User: A phenylalanine on a loop stands out at this site on the DUF732 domain-containing protein from Streptomyces. How does a 63-residue minibinder meet it?

The target sequence is: MTVRRPLAAILLLTATATACGSDKPDNSKPDNNPASIKNAAQEAVYADQAAKGDPGDLKGVTPSIVAEQGHHICKLLDQGQSVEDAAAQTRLGFSAKETGALIGAAPALCPQHGQAIDAWIAALGQ

The starting binder is: DYERGFRELYRRMPEDQQRIALSRVQIRAARVLRESGGRASEEEILRVYYETMRDYYERIRNA

Predicted starting complex, target first:
Amino acid sequence: MTVRRPLAAILLLTATATACGSDKPDNSKPDNNPASIKNAAQEAVYADQAAKGDPGDLKGVTPSIVAEQGHHICKLLDQGQSVEDAAAQTRLGFSAKETGALIGAAPALCPQHGQAIDAWIAALGQ
Amino acid sequence: DYERGFRELYRRMPEDQQRIALSRVQIRAARVLRESGGRASEEEILRVYYETMRDYYERIRNA
């Protein structure tokens, strides 16, 4: 019997297959092209930064899974939403602490929003 | 059946929310595995998937 796998890996594959509606989950096979390598590196930085902000909740999670939140945050900001509005949407699925960490790491994926994110974080401290 | 319930909730999720909802569920399940020292059963993890997706779906509907 060679099917002993970590429960998280098994469930991630099952959930990914459900999400895609196909037999080919896209969770572990980067292309060798430079754009895929750069994206994976950016996602690793994002996930590391987010975990430093909230290690109790985000540490040890596969970087591409955490980075889905960051890509969504960046998409909302690219569409013209304020950081406050992006944080409110993130709060629908995360605690205040997790939300702060997920927003605060977003410059790793969308550096063009770094100033707005930094301003929002500074305003929280007041 | 937790797996069937999860799949149904995923399908009902707005299309632009499906990936981030799945990411939320996976983050929660990873935390449960970590806190259990890897001892959480498959059934327990499937329950976490279902309940986390259900709670998220309801919050999106009420937003």

Reply: That is the target's F94, which meets R24 and I27 from the binder's second helix. The same helix reaches the target's D57, I65, E68, Q69 and H72, while the third lies against the target's L92. All structures and binding outcomes here are computed rather than measured, so they may be mistaken.

User: What does the binder replacement I20L do?

Reply: It is predicted to be severely damaging. I20 rests against the target's H72 and makes a backbone hydrogen bond with its Q69. Leucine merely moves a branch, yet the design has no reliable placement, so its new contacts are unknown.

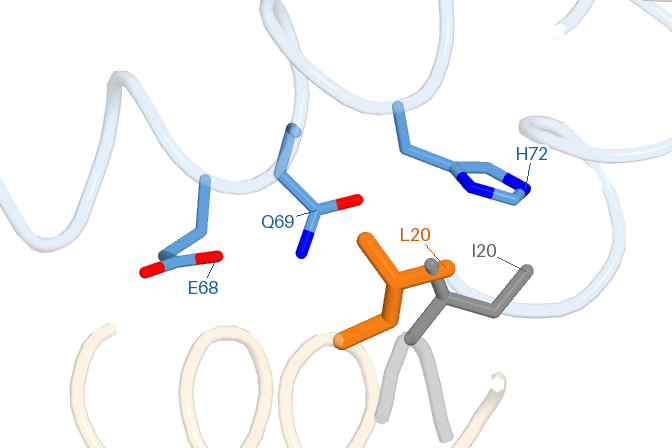
I20L near the target's E68, Q69 and H72, with the old side chain gray, the new one orange and target residues blue. In every panel, a dashed line is a polar contact in that particular model; the text goes by what most predictions agree on, which may be fewer bonds.

User: And Q26N?

Reply: This replacement is predicted to be damaging. Both amides touch the target's I65, but the binder shifts, perhaps because the shorter asparagine needs a closer approach.

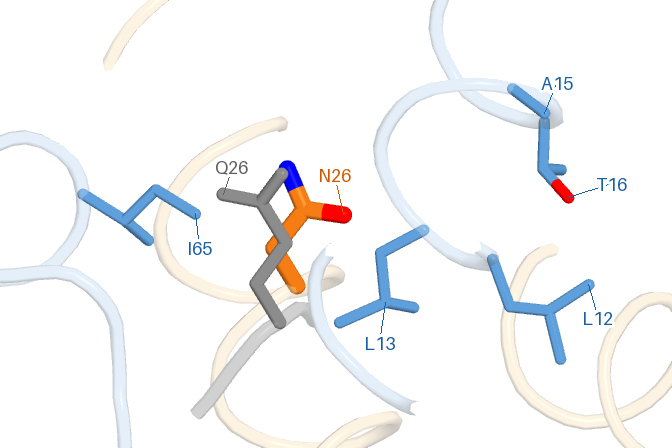
Q26N with the target's L13 and I65.

User: What about E3Q, in the first helix?

Reply: The prediction is that it is damaging. E3 has no lasting target contact, and the neutral glutamine only grazes the target's L13. The binder moves and its Y49 leaves the target's L11, though the cause is unclear.

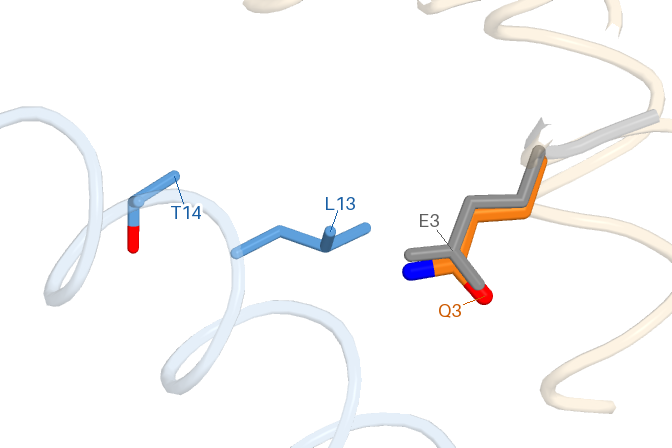
E3Q with the target's L13 and T14.

User: How does F6M fare?

Reply: It is predicted to be highly damaging, leaving no trustworthy model of the complex. F6 has no steady hold on the target, so its ring may instead support the binder's own fold.

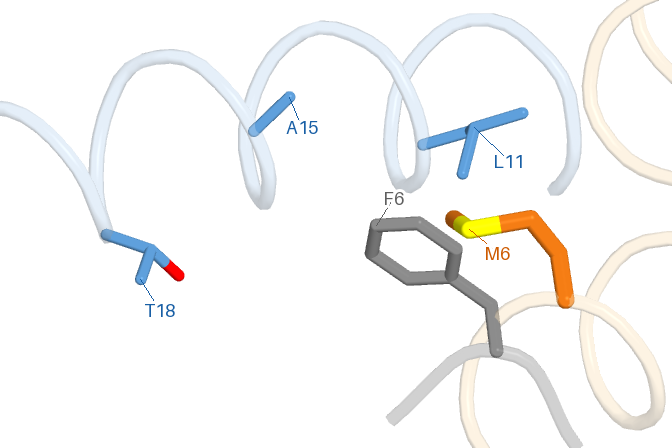
F6M with the target's L11, A15 and T18.

User: Suppose L22 becomes lysine, L22K?

Reply: That is predicted to be damaging. Lysine reaches the target's T14, where leucine has no regular partner, but the binder shifts and its Y49 loses the target's L11. An added contact need not improve a design.

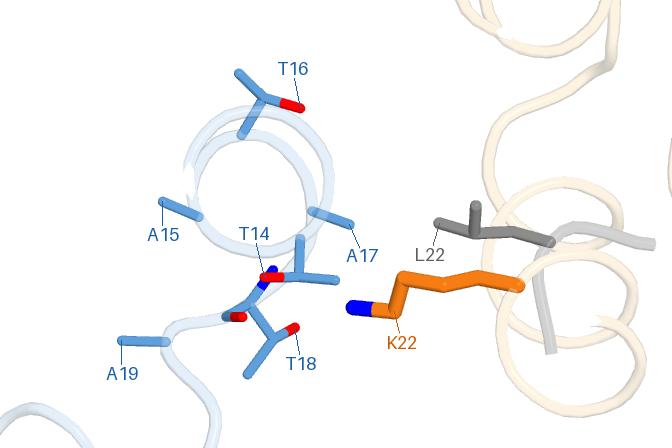
L22K with the target's T14, A15 and T16.

User: What happens with R59Y?

Reply: A severely damaging effect is predicted. R59 lies against the target's L92 and hydrogen-bonds to its backbone. A rigid tyrosine probably cannot do both jobs, although the design's placement is too uncertain to tell.

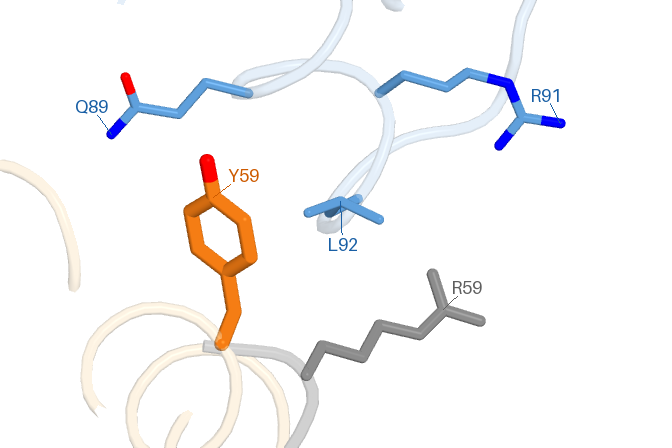
R59Y with the target's Q89, R91 and L92.

User: And the charge reversal E42R?

Reply: It is predicted to be strongly advantageous, and this design becomes the current lead. E42 only brushes the target's L7, and arginine has no steady partner. The binder repositions, but direct contacts do not explain the gain.

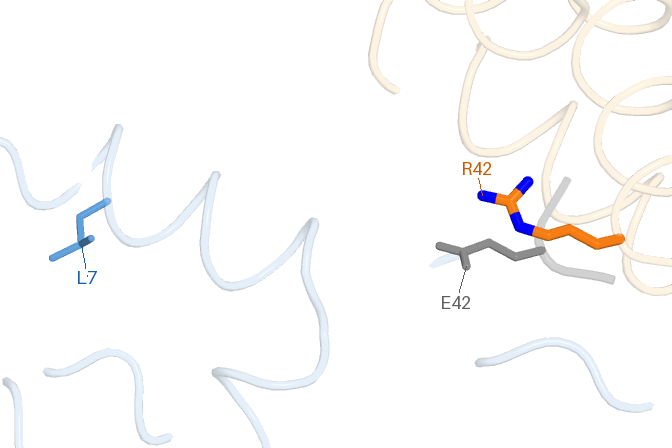
E42R with the target's L7.

User: What does I20L do with R42 in place?

Reply: Against the current lead, it is predicted to be damaging. Leucine keeps isoleucine's backbone hydrogen bond to the target's Q69 and its contact with H72, and also leans on Q69. However, the binder shifts and its I27 loses the target's L58, a hydrophobic contact that may matter more.

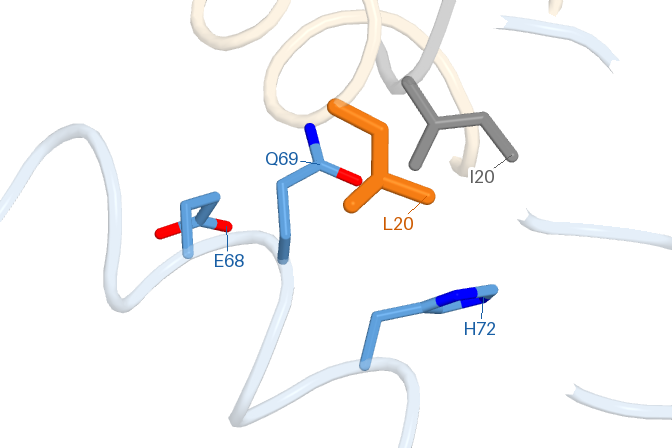
I20L with the target's E68, Q69 and H72.

User: What about I20L+R24I+A30R?

Reply: Together they are predicted to be advantageous, and all three join R42 in the current lead. L20 again adds contact with the target's Q69. I24 keeps a hydrophobic surface against the target's F94 but gives up arginine's hydrogen bond to the G93 backbone. Where alanine skims the target's V61, R30 rests on it and hydrogen-bonds to the G60 backbone.

As the binder shifts, its R28 takes over the bond to the target's G93 and forms a salt bridge with D57, which the binder's I27 now touches too. No single replacement can take the credit, though L20 alone is unfavorable.

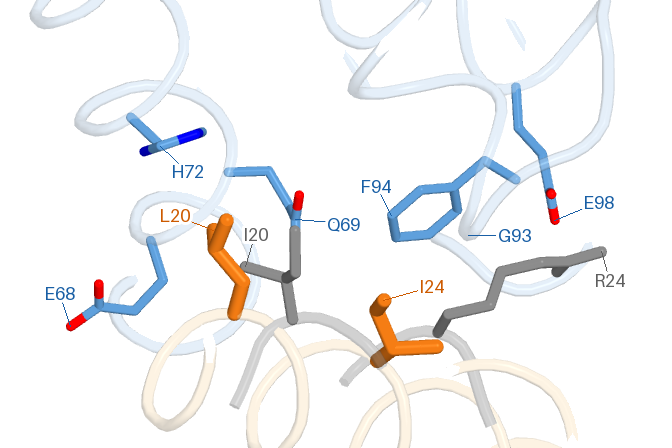
R24I and I20L with the target's Q69, H72, G93 and F94.

User: How does I24T compare?

Reply: It is predicted to be damaging. Threonine keeps the target's F94, touches G93 and hydrogen-bonds to Q69, while the binder's F6 gains the target's L12. But the binder's L20 and R34 lose their hydrogen bonds to the target's Q69 and K59, and its I27 leaves D57. The hydroxyl may draw the helix out of position.

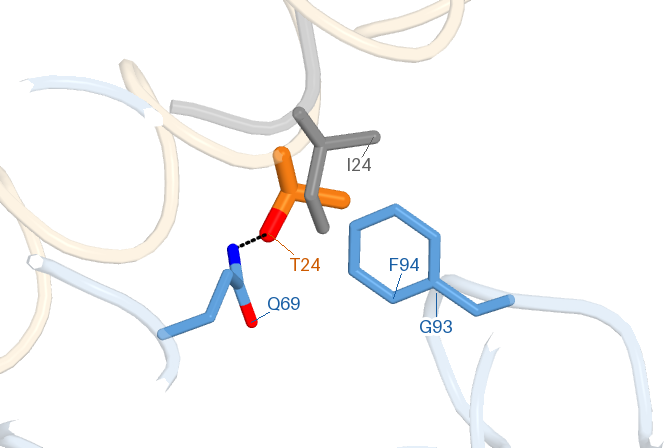
I24T with the target's Q69, G93 and F94.

User: And Y10V+R42Y+Y56L?

Reply: This set is predicted to be very damaging, with no dependable binding arrangement. Only Y56 has steady target contacts beforehand, covering the target's L92 and G93. Losing its ring could matter, but the other replacements may contribute.

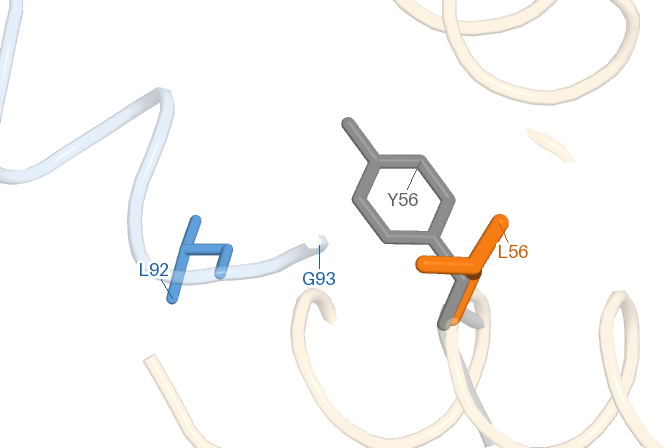
Y56L with the target's L92 and G93, the variant laid onto the earlier design's pose.

User: What comes of R42H+Y49I+Y56F?

Reply: The combination is predicted to be damaging. F56 preserves tyrosine's contacts with the target's L92 and G93. H42, like arginine, has no regular partner, and I49 just grazes the target's I10, where the current lead's Y49 holds nothing steadily. The binder shifts, but these contacts identify no culprit.

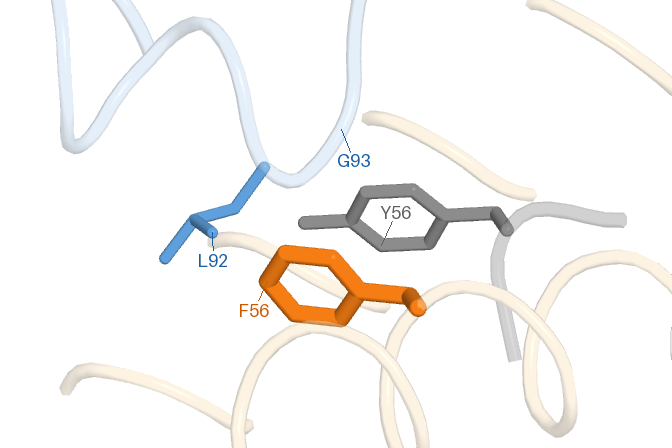
Y56F with the target's L92 and G93.

User: What does I24F do?

Reply: It is predicted to be damaging. Phenylalanine touches the target's G93 as well as F94, and the binder's S23 and R30 settle against the target's I65 and G60. Yet the binder's R34 loses its hydrogen bond to the target's K59, and its Y56 leaves L92. The ring may be too bulky to preserve the fit.

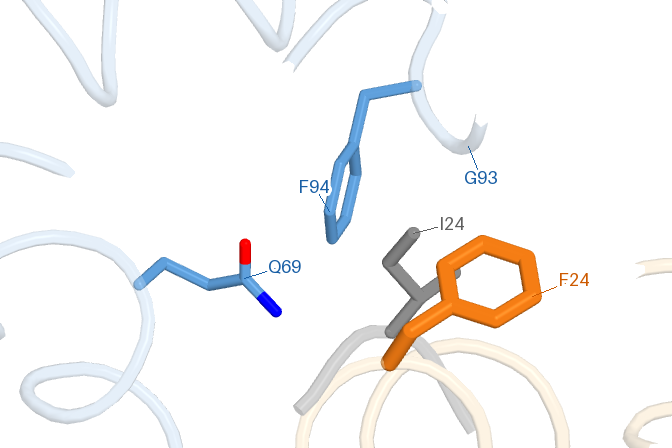
I24F with the target's Q69, G93 and F94.

User: How about F6I+R19H+I24R?

Reply: Predictions make this severely damaging, and the design finds no convincing position. Histidine, shorter and mostly neutral, is unlikely to keep R19's salt bridge with the target's E68. The set also removes the F6 ring and returns arginine to the position facing the target's F94, so blame cannot be assigned.

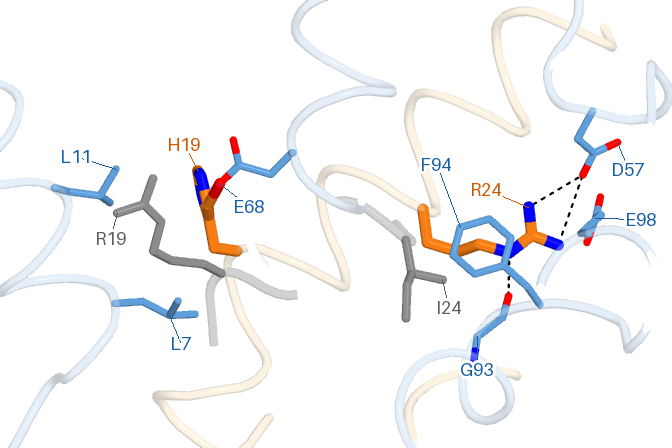
I24R and R19H with the target's D57, E68, G93 and F94.

User: And A63S, at the binder's end?

Reply: It is predicted to be tolerated, with essentially no change. Either small side chain touches the target's L92, despite a shift in pose. The current lead keeps alanine.

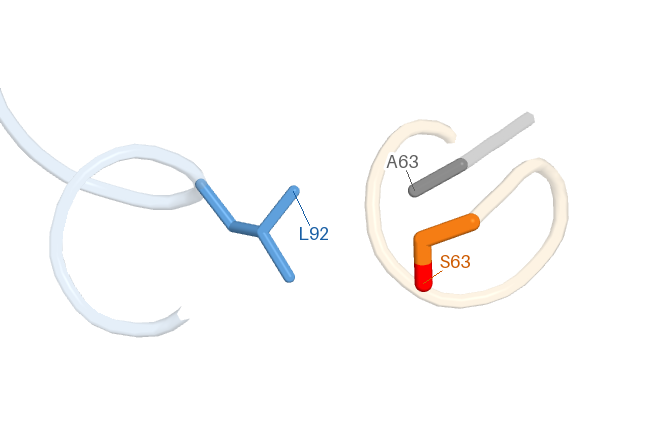
A63S with the target's L92.

User: What is the effect of Y10F+L22Y+Y56N?

Reply: They are predicted to be highly damaging, and the complex cannot be modelled with confidence. Y10 and L22 lack steady target contacts, while a small polar asparagine seems a poor substitute for Y56 over the target's L92 and G93. That replacement is not isolated, however.

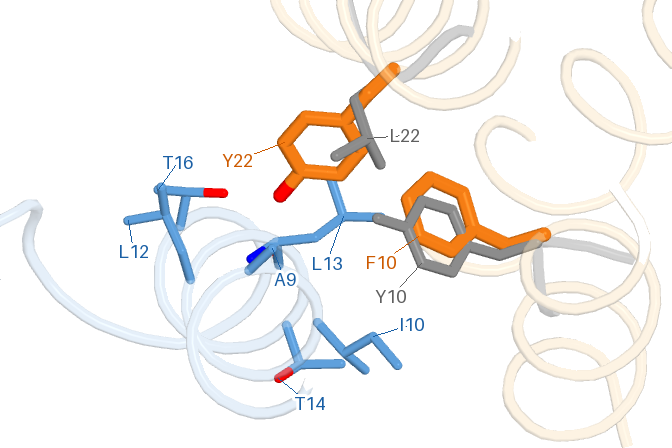
L22Y and Y10F with the target's I10, L13 and T14, the variant laid onto the earlier design's pose.

User: What about F6L+S23Q+Y49R?

Reply: A severely damaging outcome is predicted, with no credible pose. S23 sits against the target's E68 and hydrogen-bonds to Q69 and the I65 backbone, where glutamine may not fit. F6 and Y49 have no steady target contacts, but replacing them could disturb the fold.

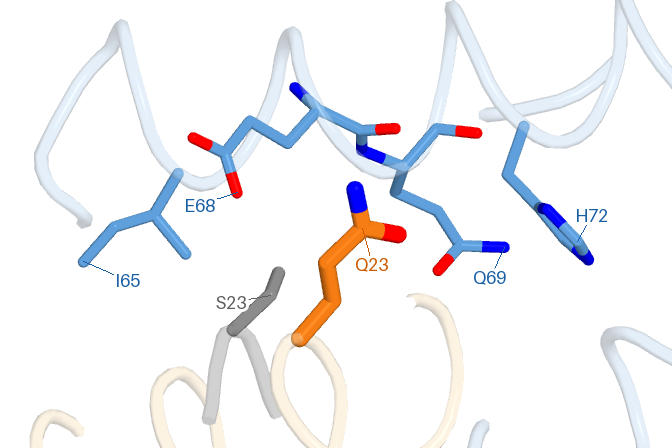
S23Q with the target's I65, E68, Q69 and H72.

User: And F6L+L22V+Y49F?

Reply: This design is predicted to be damaging. None of the original residues holds the target steadily. Afterwards, L6 brushes the target's I10, F49 meets its T14 and V22 remains unengaged. These contacts do not account for the loss.

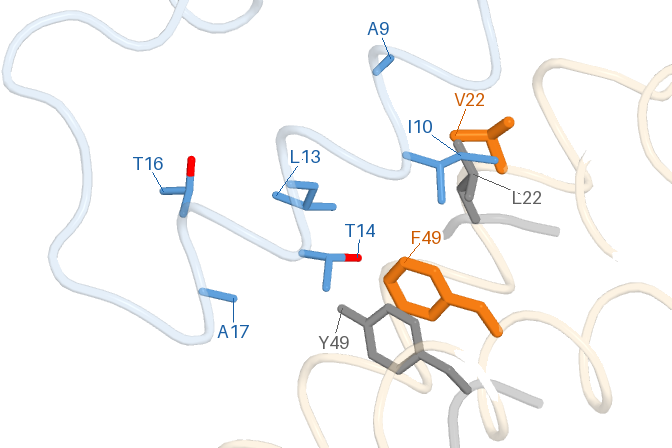
Y49F and L22V with the target's I10, L13 and T14.

User: Which design is best overall, and what does this target want?

Reply: The best carries I20L+R24I+A30R+E42R. It is predicted to bind far better than the start, with a confidently modelled interface.

Its sequence is: DYERGFRELYRRMPEDQQRLALSIVQIRARRVLRESGGRASREEILRVYYETMRDYYERIRNA

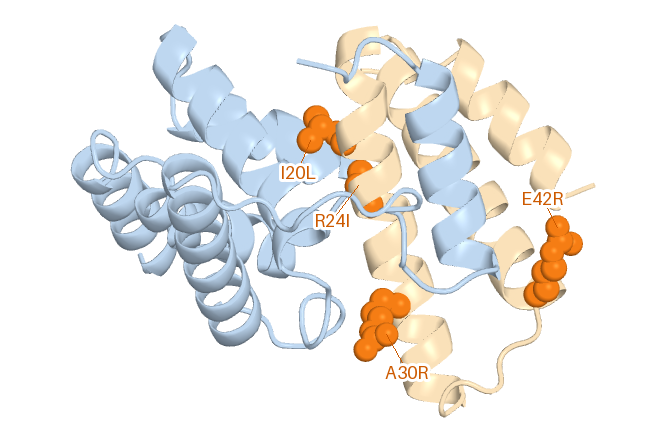
The whole final complex, with the target pale blue, the binder pale orange and side chains that differ from the start as orange spheres.

The predictions favor a second helix with aliphatic side chains, I24 and I27, against the target's F94, and arginines around them. The binder's R19 pairs with the target's E68, R28 with D57 and E98, and R31 with D57, while R30 and R34 hydrogen-bond to the backbone of the target's loop at G56, K59 and G60. The binder's small polar S23 fits by the target's I65 and Q69, and its longer Q26 reaches L13 and I65. On the third helix, an aromatic Y56 and a flexible R59 cover the target's L92, with alanine or serine at position 63.

The predictions also favor arginine over glutamate at binder position 42, for unclear reasons, and favor L20 only alongside I24 and R30. They argue against threonine or phenylalanine at 24, asparagine at 26 and tyrosine at 59, and against assuming that the binder's E3, F6 or L22 can change freely because it lacks a steady target contact.